# Side-chain changes in a minibinder against a 4VR domain protein

The target was a bacterial 4-vinyl reductase (4VR) domain-containing protein.

Target sequence: MGVETLRLEDIIKQKRPTLGGEVPVPVFRLLRLIGMQKILGESSGPTLYLVGKEIGSSLDVSTVEDFAKFIEDMKIGIPRILKLSGEKIVIRVDECVTCAGLPNIGEMVCHFEGGILAGALEKILKRPTKAVQTKSHAAGFEYCEFDVLLY

Starting minibinder: NKLKKKAKKLIKKGAEKADMVKEMIIEKSKGSGESDEEILERATLLMLMLKEITYLQFGEALN

Computed backbone of the complex, before any changes:
């Protein structure tokens, strides 16, 4: 009997009447960046992207504006649509939960978020998508930016 | 309440995908030379981490 017997309905239970259900951003990042890298190495990014895309494709919002509000409401980041065209959507994300404040390590790291963007926009726009992160705090920028390509 | 509904749906979908990722890893690891126990442990850990990441991302809305 170990942690592998836990189900989703078990892990969402919390008996924290005083401290509440929130944890600091670094706790999320330990799992999201360090933990995933330890298990999967180079496969971490692609795996997180695929999971994020499946998640995003299940989101019930009708417009890009409603999607942007959802992202901010979930505290994932503060999105801004920089370009909206038939070929791609360029989305800037400020205060990204994954990378804001990280040092420049020369890498794009927001693969889970990229997946969520791609999946949600694919559902909203009814066109296949692929998200490519083009800027990250982890790559020396002061915000995150994604190209969501439309096919 | 609409936000909570959306979050529950995303968390459930992420958990379903994490289950599928576990099975995919088990299947792709056949013939790798790892023992069945090693494969199961690694795949299970990955599944649980993906569920936790999903919950941490969206679960605040359930409160």
């Amino acid at each position: 009997m170990g942690v592998e017997t836990l189900r989703l309905e078990d892990i969402i239970k919390q008996k924290r009447p005083t401290l509440g259900g929130e944890v600091p951003v670094p706790v999320f990042r330990l799992l999201r960046l360090i933990g995933m890298q330890k298990i999967l190495g180079e496969s971490s990014g692609p795996t997180l992207y695929l999971v994020g895309k499946e998640i995003g494709s299940s989101l019930d919002v009708s417009t890009v504006e409603d999607f942007a509000k959802f992202i901010e409401d979930m505290k994932i980041g503060i999105p801004r649509i920089l370009k909206l065209s038939g070929e791609k959507i360029v989305i800037r994300v400020d205060e990204c939960v994954t990378c804001a404040g990280l040092p420049n390590i020369g890498e794009m790291v927001c693969h889970f978020e990229g997946g969520i963007l791609a999946g949600a926009l694919e559902k909203i726009l009814k066109r296949p998508t692929k998200a490519v992160q083009t800027k990250s705090h982890a790559a020396g920028f002061e915000y995150c930016e994604f190209d969501v390509l439309l096919y | 309440n609409k936000l909570k509904k959306k979050a529950k749906k995303l968390i459930k979908k992420g958990a379903e995908k994490a289950d599928m990722v576990k099975e995919m890893i088990i299947e792709k690891s056949k013939g790798s030379g790892e023992s069945d126990e090693e494969i199961l442990e690694r795949a299970t850990l990955l599944m649980l981490m993906l569920k936790e990441i999903t919950y941490l991302q969206f679960g605040e809305a359930l409160n």

All structures and binding outcomes here came from prediction, and none was measured.

## The binder's second helix

Due to L45I, the predicted interaction was essentially undisturbed. Binder L45 had rested against target I39, while the isoleucine only grazed it. Loosening this small hydrophobic contact apparently cost little, and the starting sequence remained the working design.

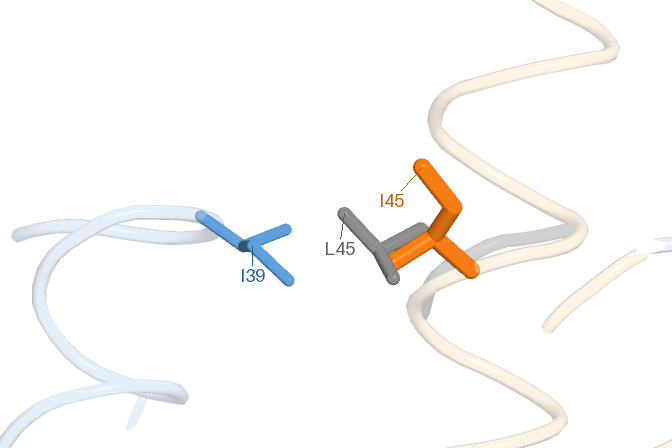
L45I beside target I39, with the old side chain in gray, the new one in orange and the target in blue. Each close-up shows one of several predicted models, with close polar atoms joined by dashes; the text follows the consensus of the predictions, so the two can differ.

The F58L variant was predicted to associate far less readily than the working design. Binder F58, near the end of the second helix, had sat among target I55, F70, M74, I76 and I116. With leucine, the binder could not be placed reliably. Since leucine is also hydrophobic, the pocket probably needed the size or flat shape of the ring. F58 was kept.

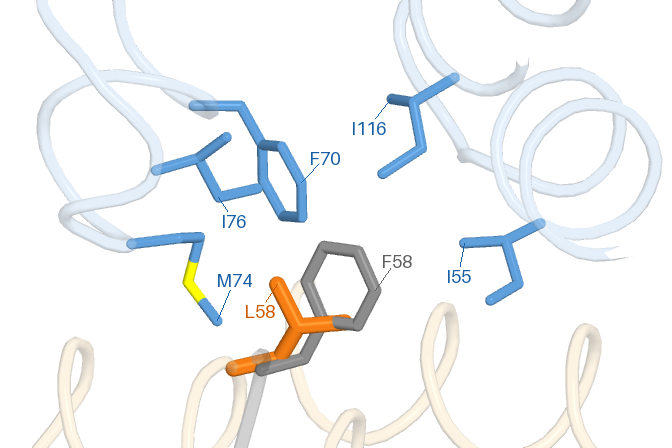
F58L with target I55, F70, M74, I76 and I116.

When L48V was introduced, modelled binding held about steady. Binder L48 had touched target V3, but the shorter valine found no consistent partner, and binder E52 lost its contact with target L31. The reach toward the target's N-terminus seemed dispensable, though the change was not carried forward.

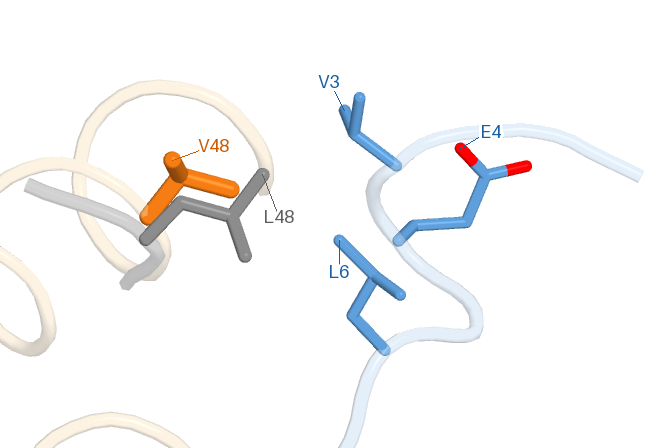
L48V with target V3, E4 and L6.

For variant E52F, predicted affinity was lower than for the working design. Binder E52 had lain against target L31, presumably through the nonpolar part of its side chain. A ring might seem a good partner for leucine, yet this design gave no dependable complex. Added bulk or lost charge could have been responsible, and there were no contacts to distinguish them. E52 stayed.

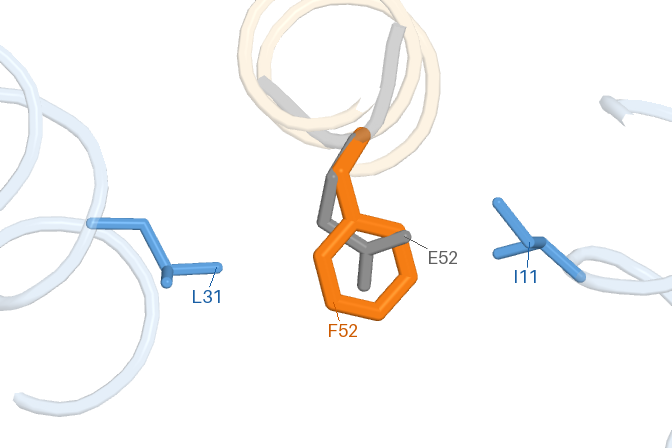
E52F with target I11 and L31.

Swapped into the working design, L50Q severely impaired predicted binding. Binder L50 had nestled against target M36 and V51, and the glutamine variant's position on the target was uncertain. An amide is costly to bury without hydrogen-bond partners, which likely made it a poor match for these nonpolar neighbors. The change was dropped.

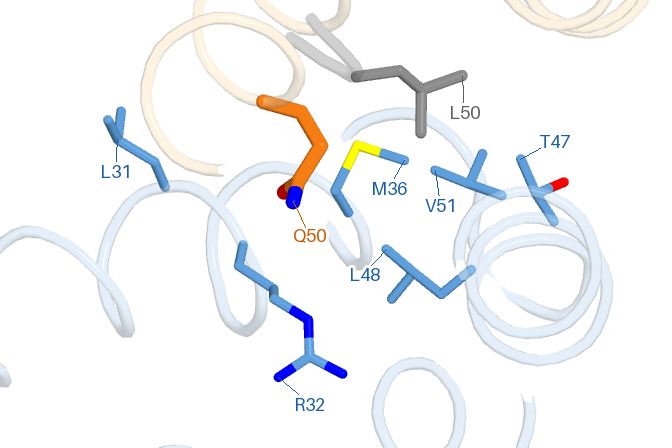
L50Q with target L31, R32, M36, T47, L48 and V51.

## Both helices, from target V51 to the N-terminal region

Per the model, K17T probably raised affinity by a large margin. In the binder's first helix, threonine touched target V51 and E54, just as lysine had. Nearby, binder K13 gained a salt bridge to target E54 and a contact with I55, while binder Q57 gained a hydrogen bond to the target M74 backbone. Binder I11, L48 and Q57 lost contact with target L8, V3 and F28, respectively.

Removing a long, positive side chain one turn from K13 may have let that lysine pair with the glutamate. The Q57 bond was unlikely to be the whole reason, since it had also appeared with L45I to no benefit. The K17T variant became the working design.

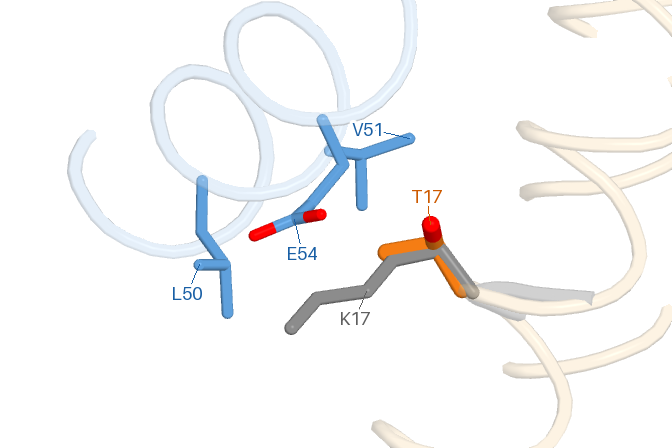
K17T with target L50, V51 and E54.

Due to Y55S, the computed interaction was badly undermined. Binder Y55, on the second helix, had leaned on target I12, whereas serine only skimmed L8, I11 and I12. Binder I11 and A15 picked up contacts with target L8, and binder M49 lost target M36. The new contacts apparently could not replace the broad surface of the ring, and Y55 was retained.

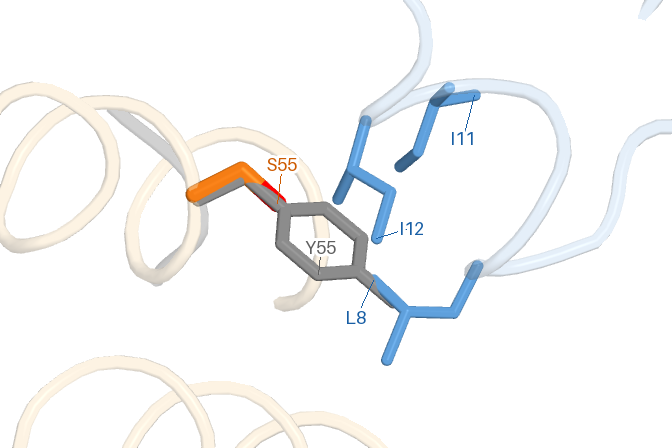
Y55S with target L8, I11 and I12.

## The patch around target I55 and F70

The L10T variant was predicted to associate much less readily than the working design. From the first helix, binder L10 had reached target I55, L59 and F70, adjoining the F58 pocket. No trustworthy bound arrangement emerged with threonine, which was probably too short and polar for this patch. The change was discarded.

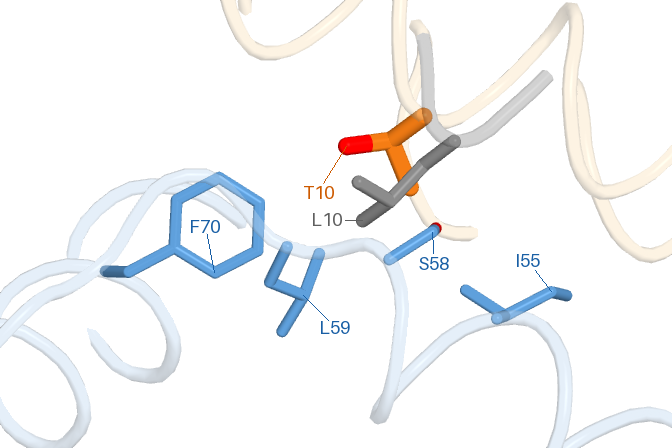
L10T with target I55, S58, L59 and F70.

Introducing L10N gave far looser predicted binding. Leucine's contacts with target I55, L59 and F70 again gave way to an uncertain placement. Asparagine branches at the same carbon as leucine but ends in a polar amide, so the two designs together suggested a need for hydrophobic bulk. Both replacements also favor helices less than leucine does. L10 stayed.

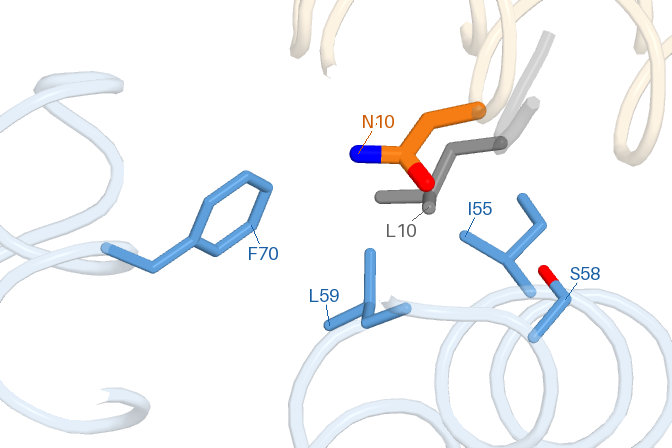
L10N with target I55, S58, L59 and F70.

## Toward the ends of the second helix

Variant Q57P had far lower predicted affinity than the working design. Binder Q57 had hydrogen-bonded to the backbone of target M74 and lain against I76 and F112. The proline variant could not be positioned with confidence. Proline cannot make that bond and tends to break helices, so it may also have displaced neighboring binder F58. It was not adopted.

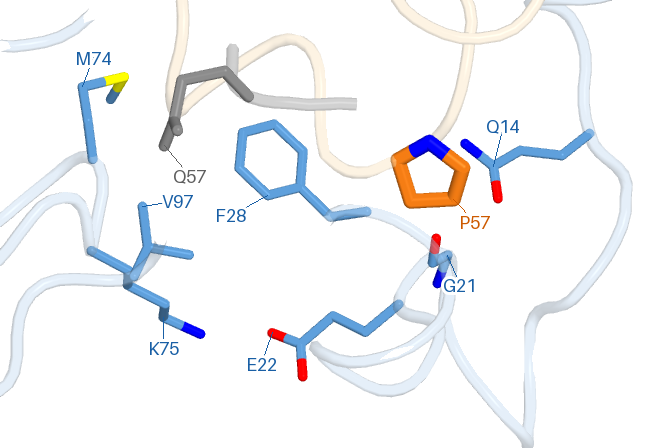
The Q57P variant laid onto the earlier design's pose, with target Q14, G21, E22, F28, M74, K75 and V97.

Placed in the working design, L46M impaired modelled binding. Binder L46 had contacted target M36, I39 and L40, and methionine kept I39 and L40 but lost M36. Its longer, more flexible chain may have fitted this space poorly, although the contacts alone did not establish a cause. The working design was unchanged.

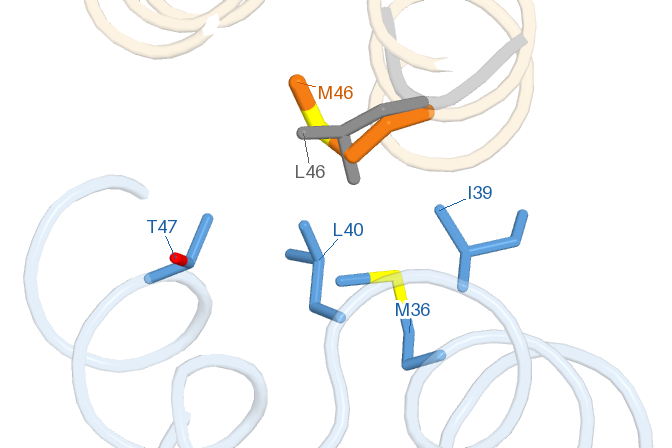
L46M with target M36, I39, L40 and T47.

## Around target M74 and D60

According to the model, L3V probably lowered affinity. Binder L3, at the start of the first helix, had covered target F70, D73 and M74, while valine merely brushed M74. The shorter side chain seemed unable to span the gap, so leucine was kept.

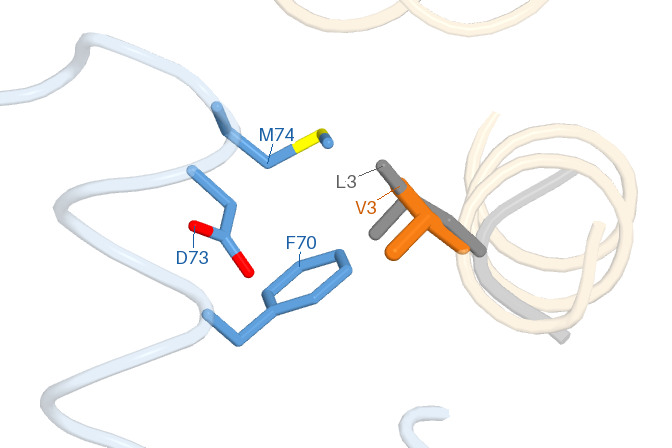
L3V with target F70, D73 and M74.

Due to E60H, the predicted interaction was reinforced. Binder E60, late in the second helix, had formed a salt bridge with target K75 but also sat close to the negative charge of target E22. Histidine still touched both, gave up the salt bridge, and added packing against target M74 and a hydrogen bond to its backbone. Binder F58 also regained contact with target F70. Relief of the repulsion, together with the new contacts, plausibly outweighed the lost ion pair. E60H joined K17T in the working design.

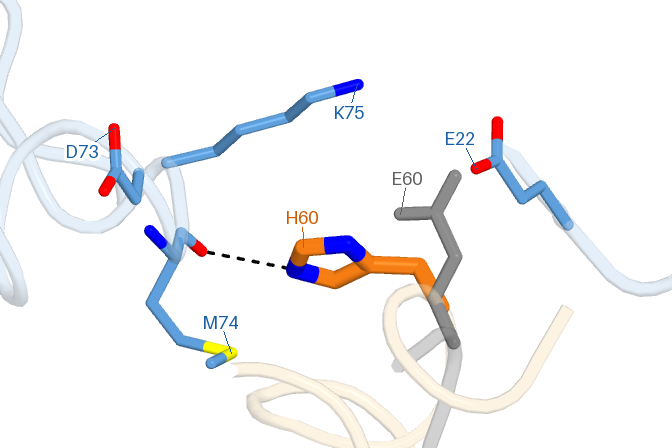
E60H with target E22, D73, M74 and K75.

The L3F variant was expected to associate about as readily as the working design. Phenylalanine met target F70, D73 and M74, as leucine had, but binder M49, T54 and F58 lost contact with target L31, I55 and F70, respectively. Alongside L3V, this suggested that the position needed leucine's reach and gained nothing from further bulk. L3 remained.

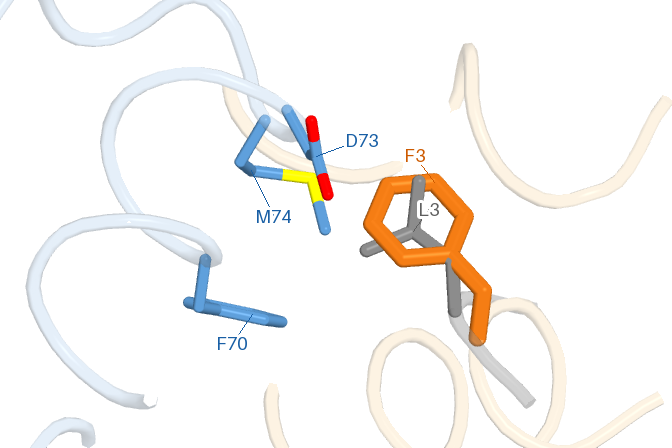
L3F with target F70, D73 and M74.

With K6Q introduced, computed binding stayed about level. Binder K6, in the first helix, had lain along target L59, V61 and F70 and hydrogen-bonded to the D60 backbone. Glutamine preserved only the bond. Binder K9 traded packing on target D60 for a hydrogen bond to the S58 backbone, and binder L3 lost target F70. The polar contacts may have offset the lost packing, but the change was not taken up.

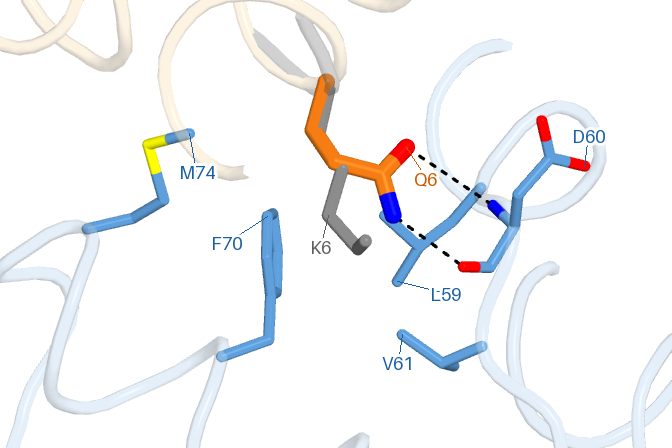
K6Q with target L59, D60, V61, F70 and M74.

## Beside target L40

For variant L46A, predicted affinity was higher than for the working design. Binder L46 had touched target M36, I39 and L40. Alanine kept only L40, while binder V21 in the first helix gained a contact with target T47. A small side chain may have let the helices settle differently against the target. Because alanine also gave up M36, that loss alone could hardly explain the L46M result, and awkward bulk was a reading that fitted both. L46A was carried forward.

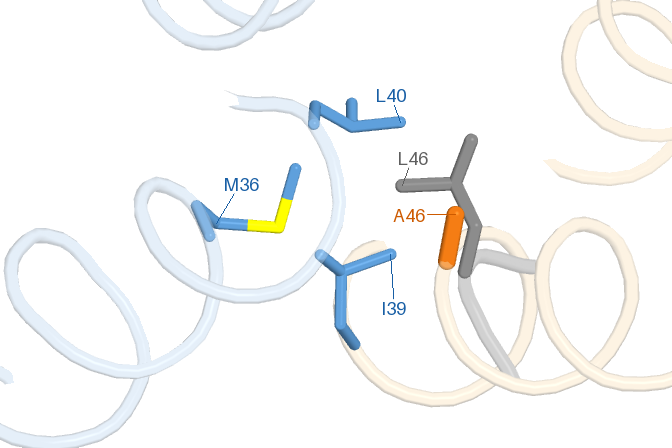
L46A with target M36, I39 and L40.

## The whole interface

The best design in the series was K17T/L46A/E60H. It was predicted to bind far better than the starting sequence, and its interface was modelled with confidence.

Final sequence: NKLKKKAKKLIKKGAETADMVKEMIIEKSKGSGESDEEILERATLAMLMLKEITYLQFGHALN

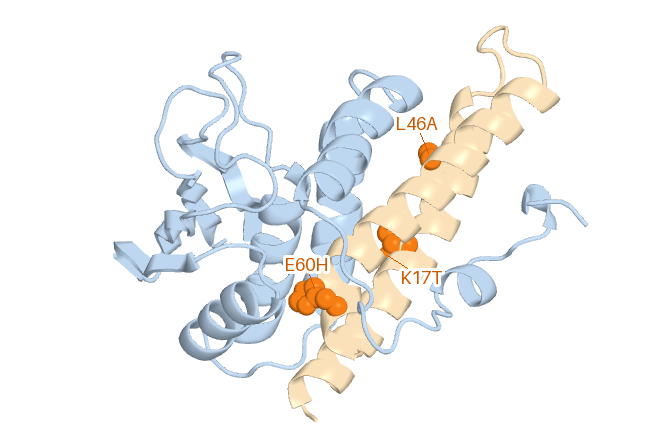
The final complex, with the target in pale blue, the binder in pale orange and the K17T/L46A/E60H side chains as orange spheres.

The predictions favored a hydrophobic core supplied by both binder helices: leucine at 10 against target I55, L59 and F70, leucine at 50 against M36 and V51, and phenylalanine at 58 against I55, F70 and M74. They also favored tyrosine at binder 55, which in the final complex covered target I12 and hydrogen-bonded to Q14, and leucine or phenylalanine at binder 3. Binder M49 and I53 lay against target L31 and M36 but were never varied.

Around that core, the preferred binder residues were a short threonine at 17, with K13 paired to target E54, a small alanine at 46, and histidine rather than glutamate at 60, beside target E22. Binder Q57 and H60 both hydrogen-bonded to the target M74 backbone. Positions 6, 45 and 48 tolerated the changes tried.

The predictions argued against polar residues at binder 10 and 50, smaller side chains at 3, 55 and 58, methionine at 46, phenylalanine at 52 and proline at 57.